Scientist: The target is an SCP2 domain-containing protein from unclassified Chloroflexota: MPYFRDTAHFYETVGALMDRAKNDPHVGPKIAKSGLIIQFQYHKPEAVTTINAKDKPSQPGTFLDIIHGPTALKPDIEMSMEADTANLFWNKKINLAAAIAKGQIKIKGSLPKVLALLPAIEPLYTQYRALLKEKGYEDLIVK

The starting minibinder is: DEEEEEESEETKQERALARELLRQFAKENGLTEAEVKRFEKAIDGANKEELKAVMAAFEREMQ

Predicted starting complex, target first:
Amino acid sequence: MPYFRDTAHFYETVGALMDRAKNDPHVGPKIAKSGLIIQFQYHKPEAVTTINAKDKPSQPGTFLDIIHGPTALKPDIEMSMEADTANLFWNKKINLAAAIAKGQIKIKGSLPKVLALLPAIEPLYTQYRALLKEKGYEDLIVK
Amino acid sequence: DEEEEEESEETKQERALARELLRQFAKENGLTEAEVKRFEKAIDGANKEELKAVMAAFEREMQ
């Protein structure tokens, strides 16, 4: 059974986690340092989230911009996967390099730059679990 | 015959190490030739910092 009911449900969970990274003082600067536009393309349900770490953030006090849905931005890196794969990743059930190699996560752009971000996002794993509990979506927690 | 080859030599050593780690990673994860080739292309185009990141990712993921 798929984890996500619809696109809104996905944005409220995985999307909201990305929204938190925008202001996170540990995660945000490290992602911003990449200088990249990274677009995540999700399927089943369909969703798109774009990180803009290349341009100056549009809001004071943020390290980067997060855009959900269609955008005119041209990404440096595109990552595509099923939405369920994203849930498993944030539950630490997926080895990123192996998932990329096996095609569960498809990358257009620099693989080394994607892999280099793994240490930067480490704090988000705990934040994802906390976010799911706060919003009453404990059924998305995978043990 | 320029000095760029000196930097390239250090990068060549890092690249060779990254390729060796890729071979080990591929064996442990049962990667196909096409899958390995994709990573080899990424390694061939990577600079020193990127190679370090790739190697660290392989080591972290292999346990």

All structures and binding effects here are predicted from modelled interfaces, not measured.

What does p.Ala42Met + p.Ala57Met do, in the binder's second and third helices?

Colleague: Predicted binding is weaker than for the starting design. Binder Ala42 rests against target Pro112, and binder Ala57 against target Leu115. Methionines might crowd these spots, but the candidate has no reliable pose, and neither mutation can be blamed alone.

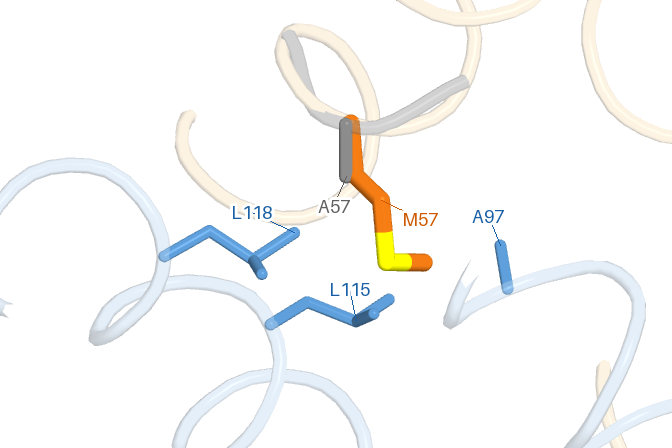
The p.Ala57Met mutation is overlaid on the earlier pose, with the old side chain gray, the new one orange, and target Ala97, Leu115 and Leu118 blue. Dashes in these pictures mark polar contacts in a single prediction; the text follows the consensus of the predictions, so the two can differ.

Scientist: What about p.Glu35Arg + p.Ala42Val, both in the second helix?

Colleague: It ranks lower. Binder Glu35 only grazes target Ala101, and arginine reverses its charge, while valine adds bulk beside target Pro112. The new arrangement is too uncertain to show which matters.

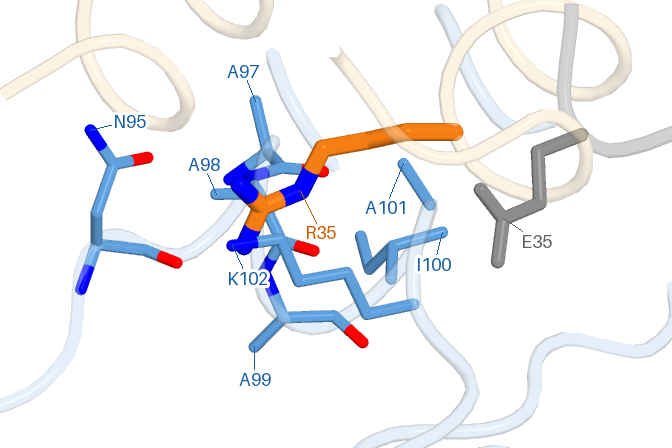
The p.Glu35Arg mutation is overlaid on the earlier pose near target Ala101 and Lys102.

Scientist: And p.Glu35Gly + p.Ala42Val + p.Glu61Leu?

Colleague: This candidate is predicted to bind worse, so the starting sequence remains the working design. Besides altering the same two positions, it replaces binder Glu61, which hydrogen-bonds to target Asn95. No dependable new contacts emerge.

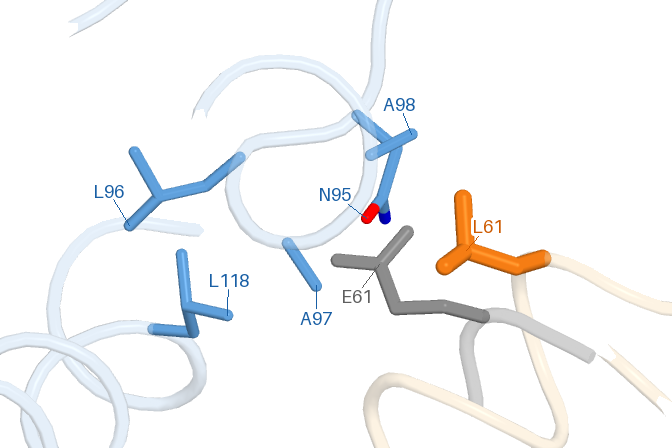
The p.Glu61Leu mutation appears with target Asn95, Ala97 and Leu118.

Scientist: What happens with p.Glu61Leu alone, in the third helix?

Colleague: Predicted binding is much stronger, and this becomes the working design. Binder Leu61 still touches target Asn95, with a backbone hydrogen bond, and also reaches Ala97 and Leu118. Leucine probably suits this nonpolar patch better than a charged glutamate. Elsewhere, binder Phe25, Leu31 and Phe39 gain contacts with target Asn95, Lys102 and Ala97, respectively. The previous candidate's trouble therefore appears to lie in its other mutations.

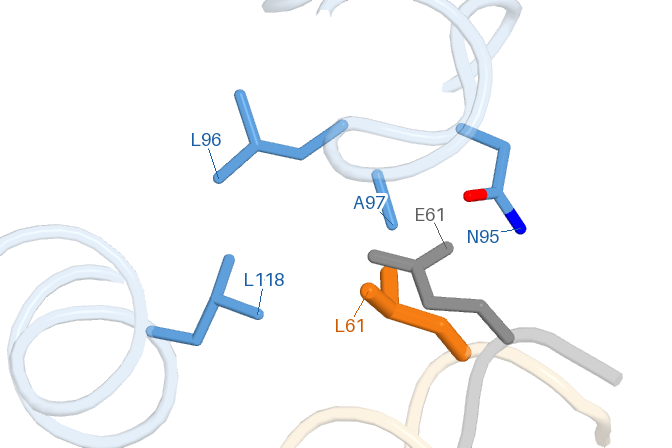
Target Asn95, Leu96, Ala97 and Leu118 are drawn around p.Glu61Leu.

Scientist: From there, how does p.Phe39Trp + p.Ala57Tyr + p.Phe58Leu fare?

Colleague: It ranks far lower. Binder Phe39, in the second helix, meets target Ala97, Ile100, Ala101, Leu111 and Leu115. In the third, binder Ala57 and Phe58 touch target Leu115 and Ala97, respectively. Resizing all three may spoil a close hydrophobic fit, though there is no trustworthy pose to confirm that.

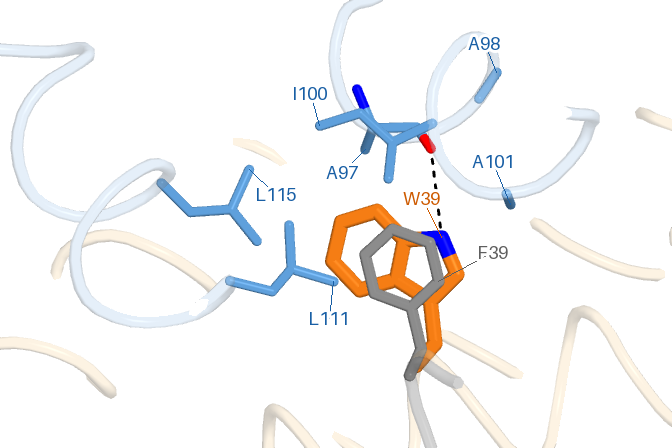
The p.Phe39Trp mutation is shown with target Ala97, Ile100, Ala101, Leu111 and Leu115.

Scientist: And p.Phe25Leu + p.Arg60Ile, in the first and third helices?

Colleague: Predicted binding is much weaker. Binder Phe25 lies against target Asn95, Ala97 and Ala98, while binder Arg60 touches target Pro119 and forms a salt bridge with Glu122. Leucine lacks the broad ring, and isoleucine cannot pair charges. Either loss could explain why the candidate cannot be placed reliably.

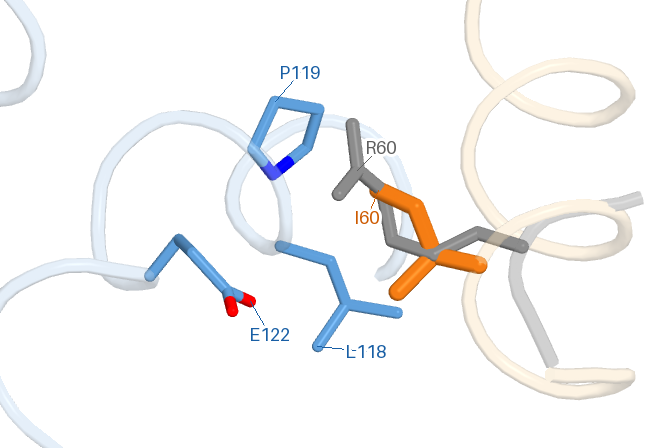
The p.Arg60Ile mutation appears beside target Leu118, Pro119 and Glu122.

Scientist: What about p.Glu35Ala + p.Ala46Ser?

Colleague: It is predicted to bind far worse. In the working design, binder Glu35 leans on target Ala101, whereas binder Ala46, in a loop, has no lasting contact. That casts suspicion on shortening the glutamate, but the pose is uncertain and both changes come together.

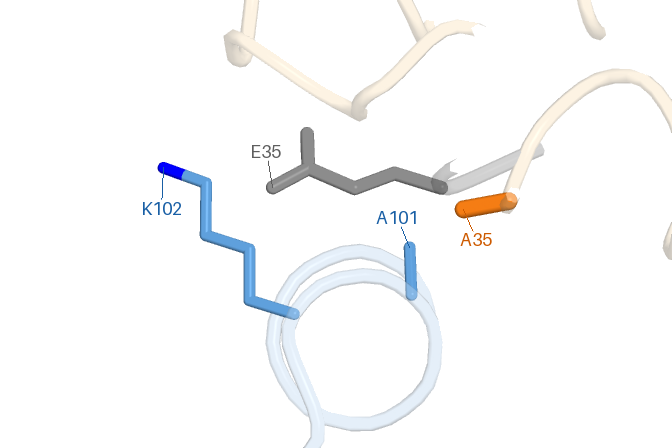
The p.Glu35Ala mutation is overlaid on the earlier pose beside target Ala101 and Lys102.

Scientist: How does p.Ala53Val + p.Val54Ile do, in the third helix?

Colleague: It ranks higher, and both mutations join the working design. Binder Val53 keeps alanine's contact with target Ala116 and adds Pro112 and Leu115. Binder Ile54 touches target Pro112, as valine does before it. Fuller nonpolar packing plausibly outweighs the contacts lost between binder Phe39 and target Leu115, and between binder Ala42 and target Leu111. The credit belongs to the pair.

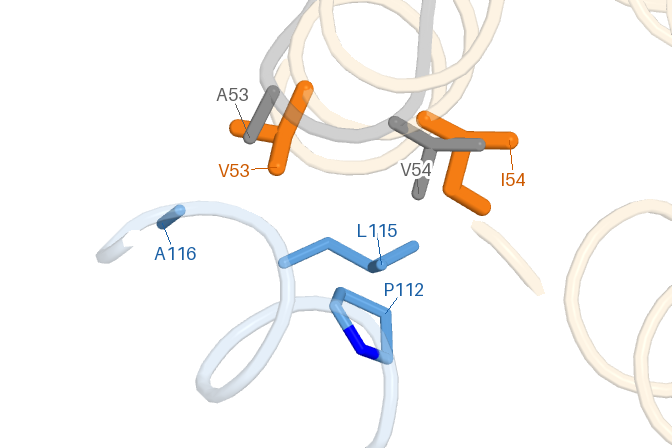
Target Pro112, Leu115 and Ala116 are shown with p.Ala53Val + p.Val54Ile.

Scientist: What does p.Glu35Gly do by itself?

Colleague: Predicted binding becomes much weaker. Binder Glu35 now lies against target Ala101 and Lys102, and with glycine no convincing pose remains. Losing that side-chain packing is a likely cause, and glycine may also loosen the helix.

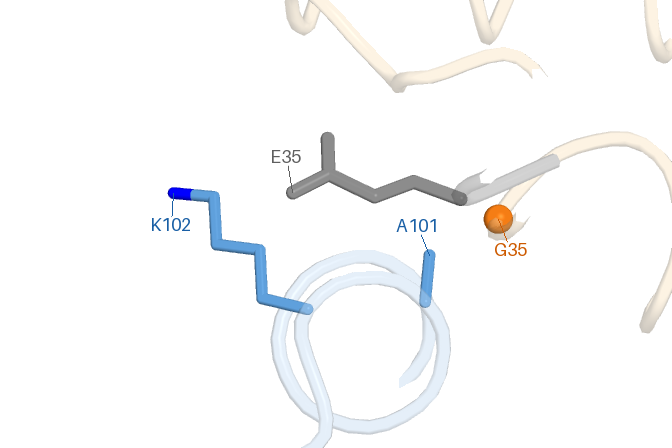
The p.Glu35Gly mutation appears with target Ala101 and Lys102.

Scientist: And p.Arg38Glu + p.Arg60Glu?

Colleague: That candidate ranks far lower. Binder Arg38, in the second helix, touches target Ile107 and hydrogen-bonds to the backbone of Ile107 and Gly109. Glutamate cannot donate those bonds, and at binder position 60 it would probably repel target Glu122. The new contacts are unresolved, as is each mutation's share.

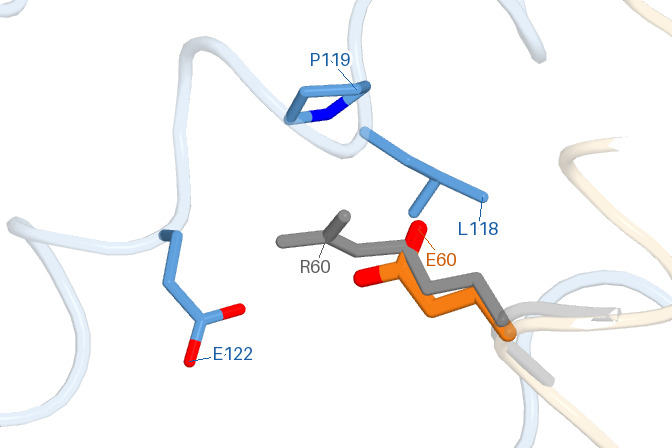
The p.Arg60Glu mutation is overlaid on the earlier pose near target Leu118, Pro119 and Glu122.

Scientist: What about p.Glu33Ala, in the second helix?

Colleague: Predicted binding is essentially unchanged. Neither side chain holds a contact with the target, so this charge seems to matter little. The working design keeps Glu33.

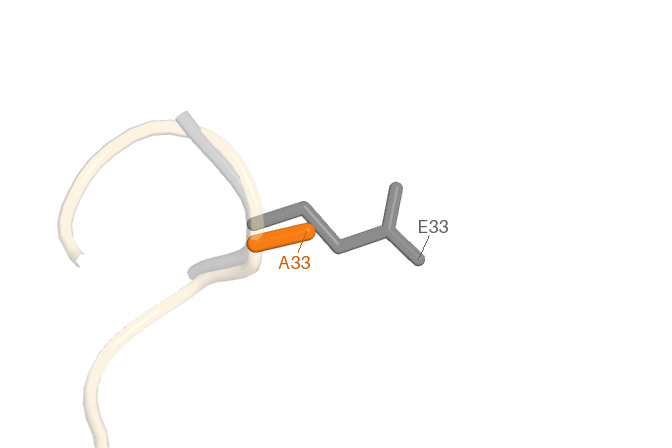
The p.Glu33Ala mutation is shown with no target residue close enough to draw.

Scientist: And p.Ala46Ser alone, in the loop between the second and third helices?

Colleague: It is predicted to bind worse. Alanine has no persistent target contact, and serine merely brushes target Pro112. The contacts don't explain the decline.

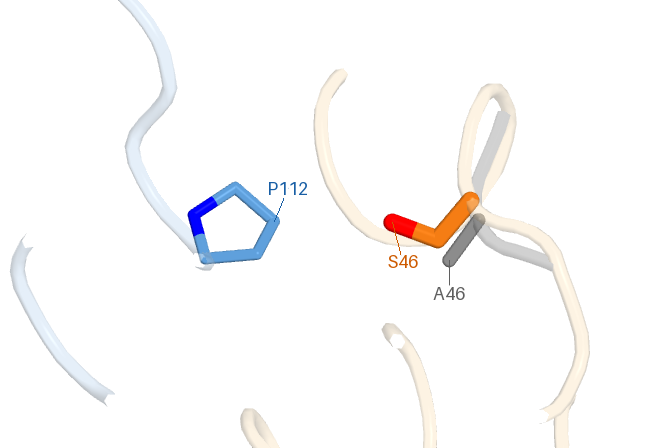
The p.Ala46Ser mutation appears beside target Pro112.

Scientist: How does p.Glu20Arg + p.Ala42Val + p.Gly45Ala fare?

Colleague: It ranks much lower. Binder Glu20 in the first helix and Gly45 in the second make no consistent target contacts, and binder Ala42 only skims target Leu111. Without a credible pose for the candidate, the cause stays open.

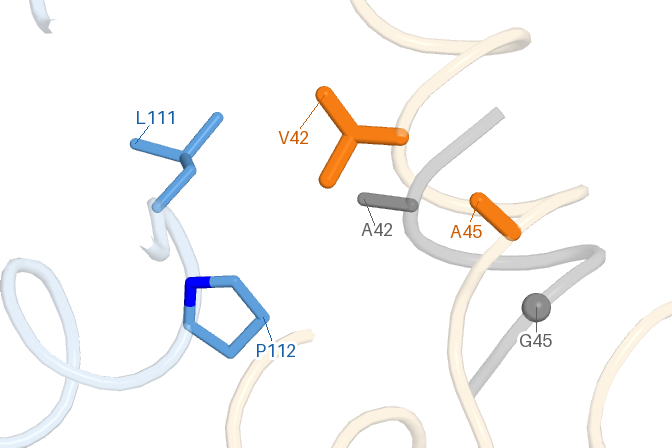
The p.Ala42Val + p.Gly45Ala mutations are shown with target Leu111 and Pro112.

Scientist: What happens with p.Glu35Ser?

Colleague: Predicted binding is far weaker. The pose is uncertain, but serine is probably too short to replace glutamate against target Ala101 and Lys102. Since glycine also does poorly alone, reach, helix stability or negative charge near the lysine may matter.

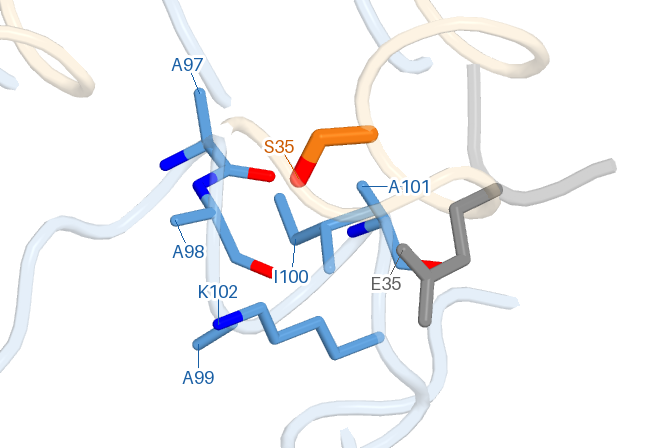
The p.Glu35Ser mutation is overlaid on the earlier pose with target Ala97 through Lys102.

Scientist: And p.Leu31Ser, in the loop after the first helix?

Colleague: The candidate is predicted to bind much worse. Binder Leu31 covers target Ala101 and Lys102. A small polar serine would presumably give up that packing, and no well-defined complex emerges.

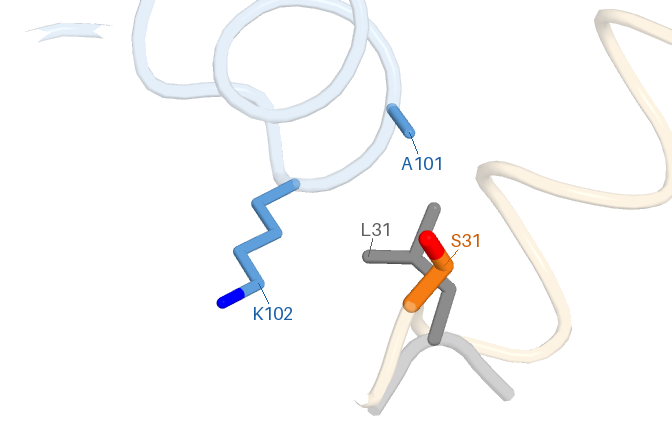
Target Ala101 and Lys102 are drawn beside p.Leu31Ser.

Scientist: What about p.Glu49Ala, in the third helix?

Colleague: It ranks about level with the working design. Neither residue steadily engages the target, which fits the lack of effect. Binder Glu49 stays.

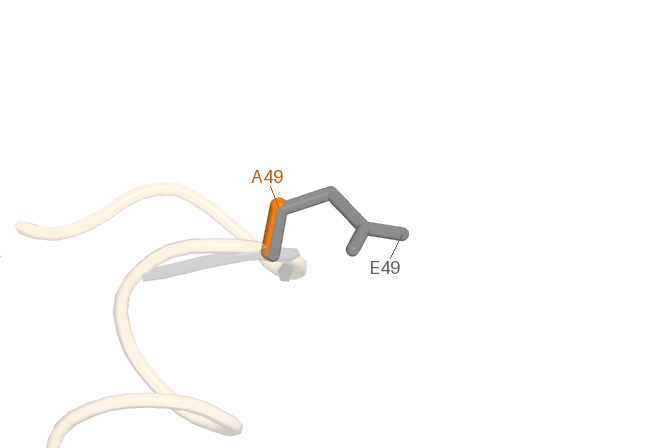
The p.Glu49Ala mutation appears without any target residue near enough to draw.

Scientist: And p.Glu40Gln + p.Ala42Val + p.Asp44Ala, all in the second helix?

Colleague: Predicted binding is stronger, and all three enter the working design. Where binder Ala42 just grazes target Leu111, valine sits against both Leu111 and Pro112. The other mutations remove negative charges at positions with no stable target contact before or after. Added packing may help, but every earlier candidate containing Val42 ranks lower than its parent, and none isolates it, so the gain belongs to the combination.

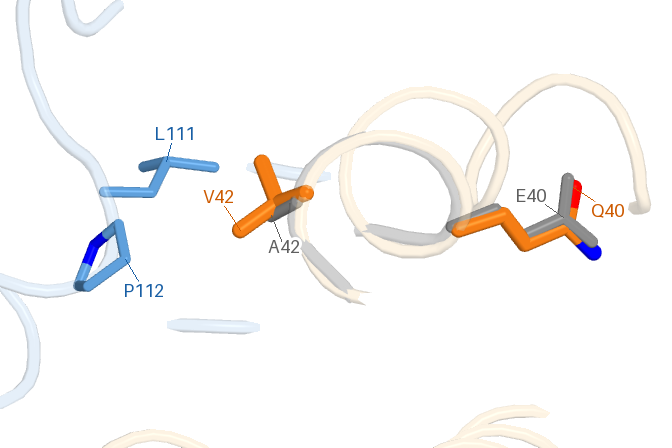
The p.Ala42Val + p.Glu40Gln mutations appear with target Leu111 and Pro112.

Scientist: Which design ranks highest overall?

Colleague: That one, which is predicted to bind far better than the start. It carries p.Glu40Gln + p.Ala42Val + p.Asp44Ala + p.Ala53Val + p.Val54Ile + p.Glu61Leu, and its sequence is: DEEEEEESEETKQERALARELLRQFAKENGLTEAEVKRFQKVIAGANKEELKVIMAAFERLMQ

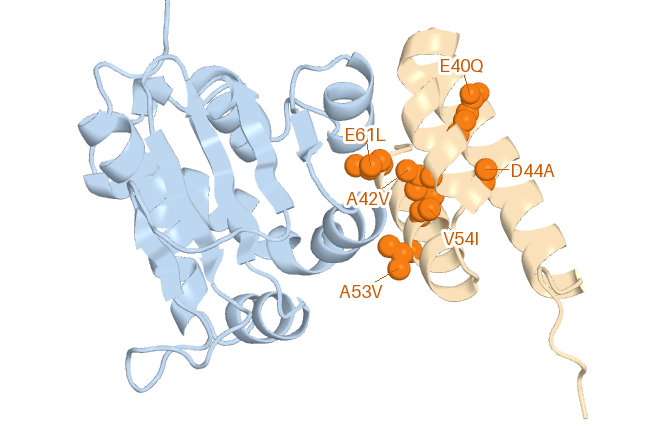
The whole final complex shows the target in pale blue, the binder in pale orange, and side chains that differ from the start as orange spheres.

Scientist: So what does this target want from a binder?

Colleague: The predictions favor fitted nonpolar side chains across the target's helical surface. Binder Phe39 covers target Ala97, Ile100, Ala101 and Leu111, with binder Phe25 and Phe58 also converging on target Ala97. Leucine at binder position 61, against target Asn95, Ala97 and Leu118, gives the clearest single predicted gain. Around target Pro112, the favored combinations use modest branched side chains: binder Val42, Val53 and Ile54, with small Ala57 retained against target Leu115.

They also favor keeping binder Leu31 and Glu35 beside target Ala101, binder Arg38 bonding to the target backbone at Ile107 and Gly109, and binder Arg60 paired with target Glu122.

On these predictions, avoid serine at binder positions 31 and 46, and glycine or serine at 35. Reversing the two arginines' charges, resizing the phenylalanines and enlarging binder Ala57 also look unfavorable, although that evidence comes only from combined mutations.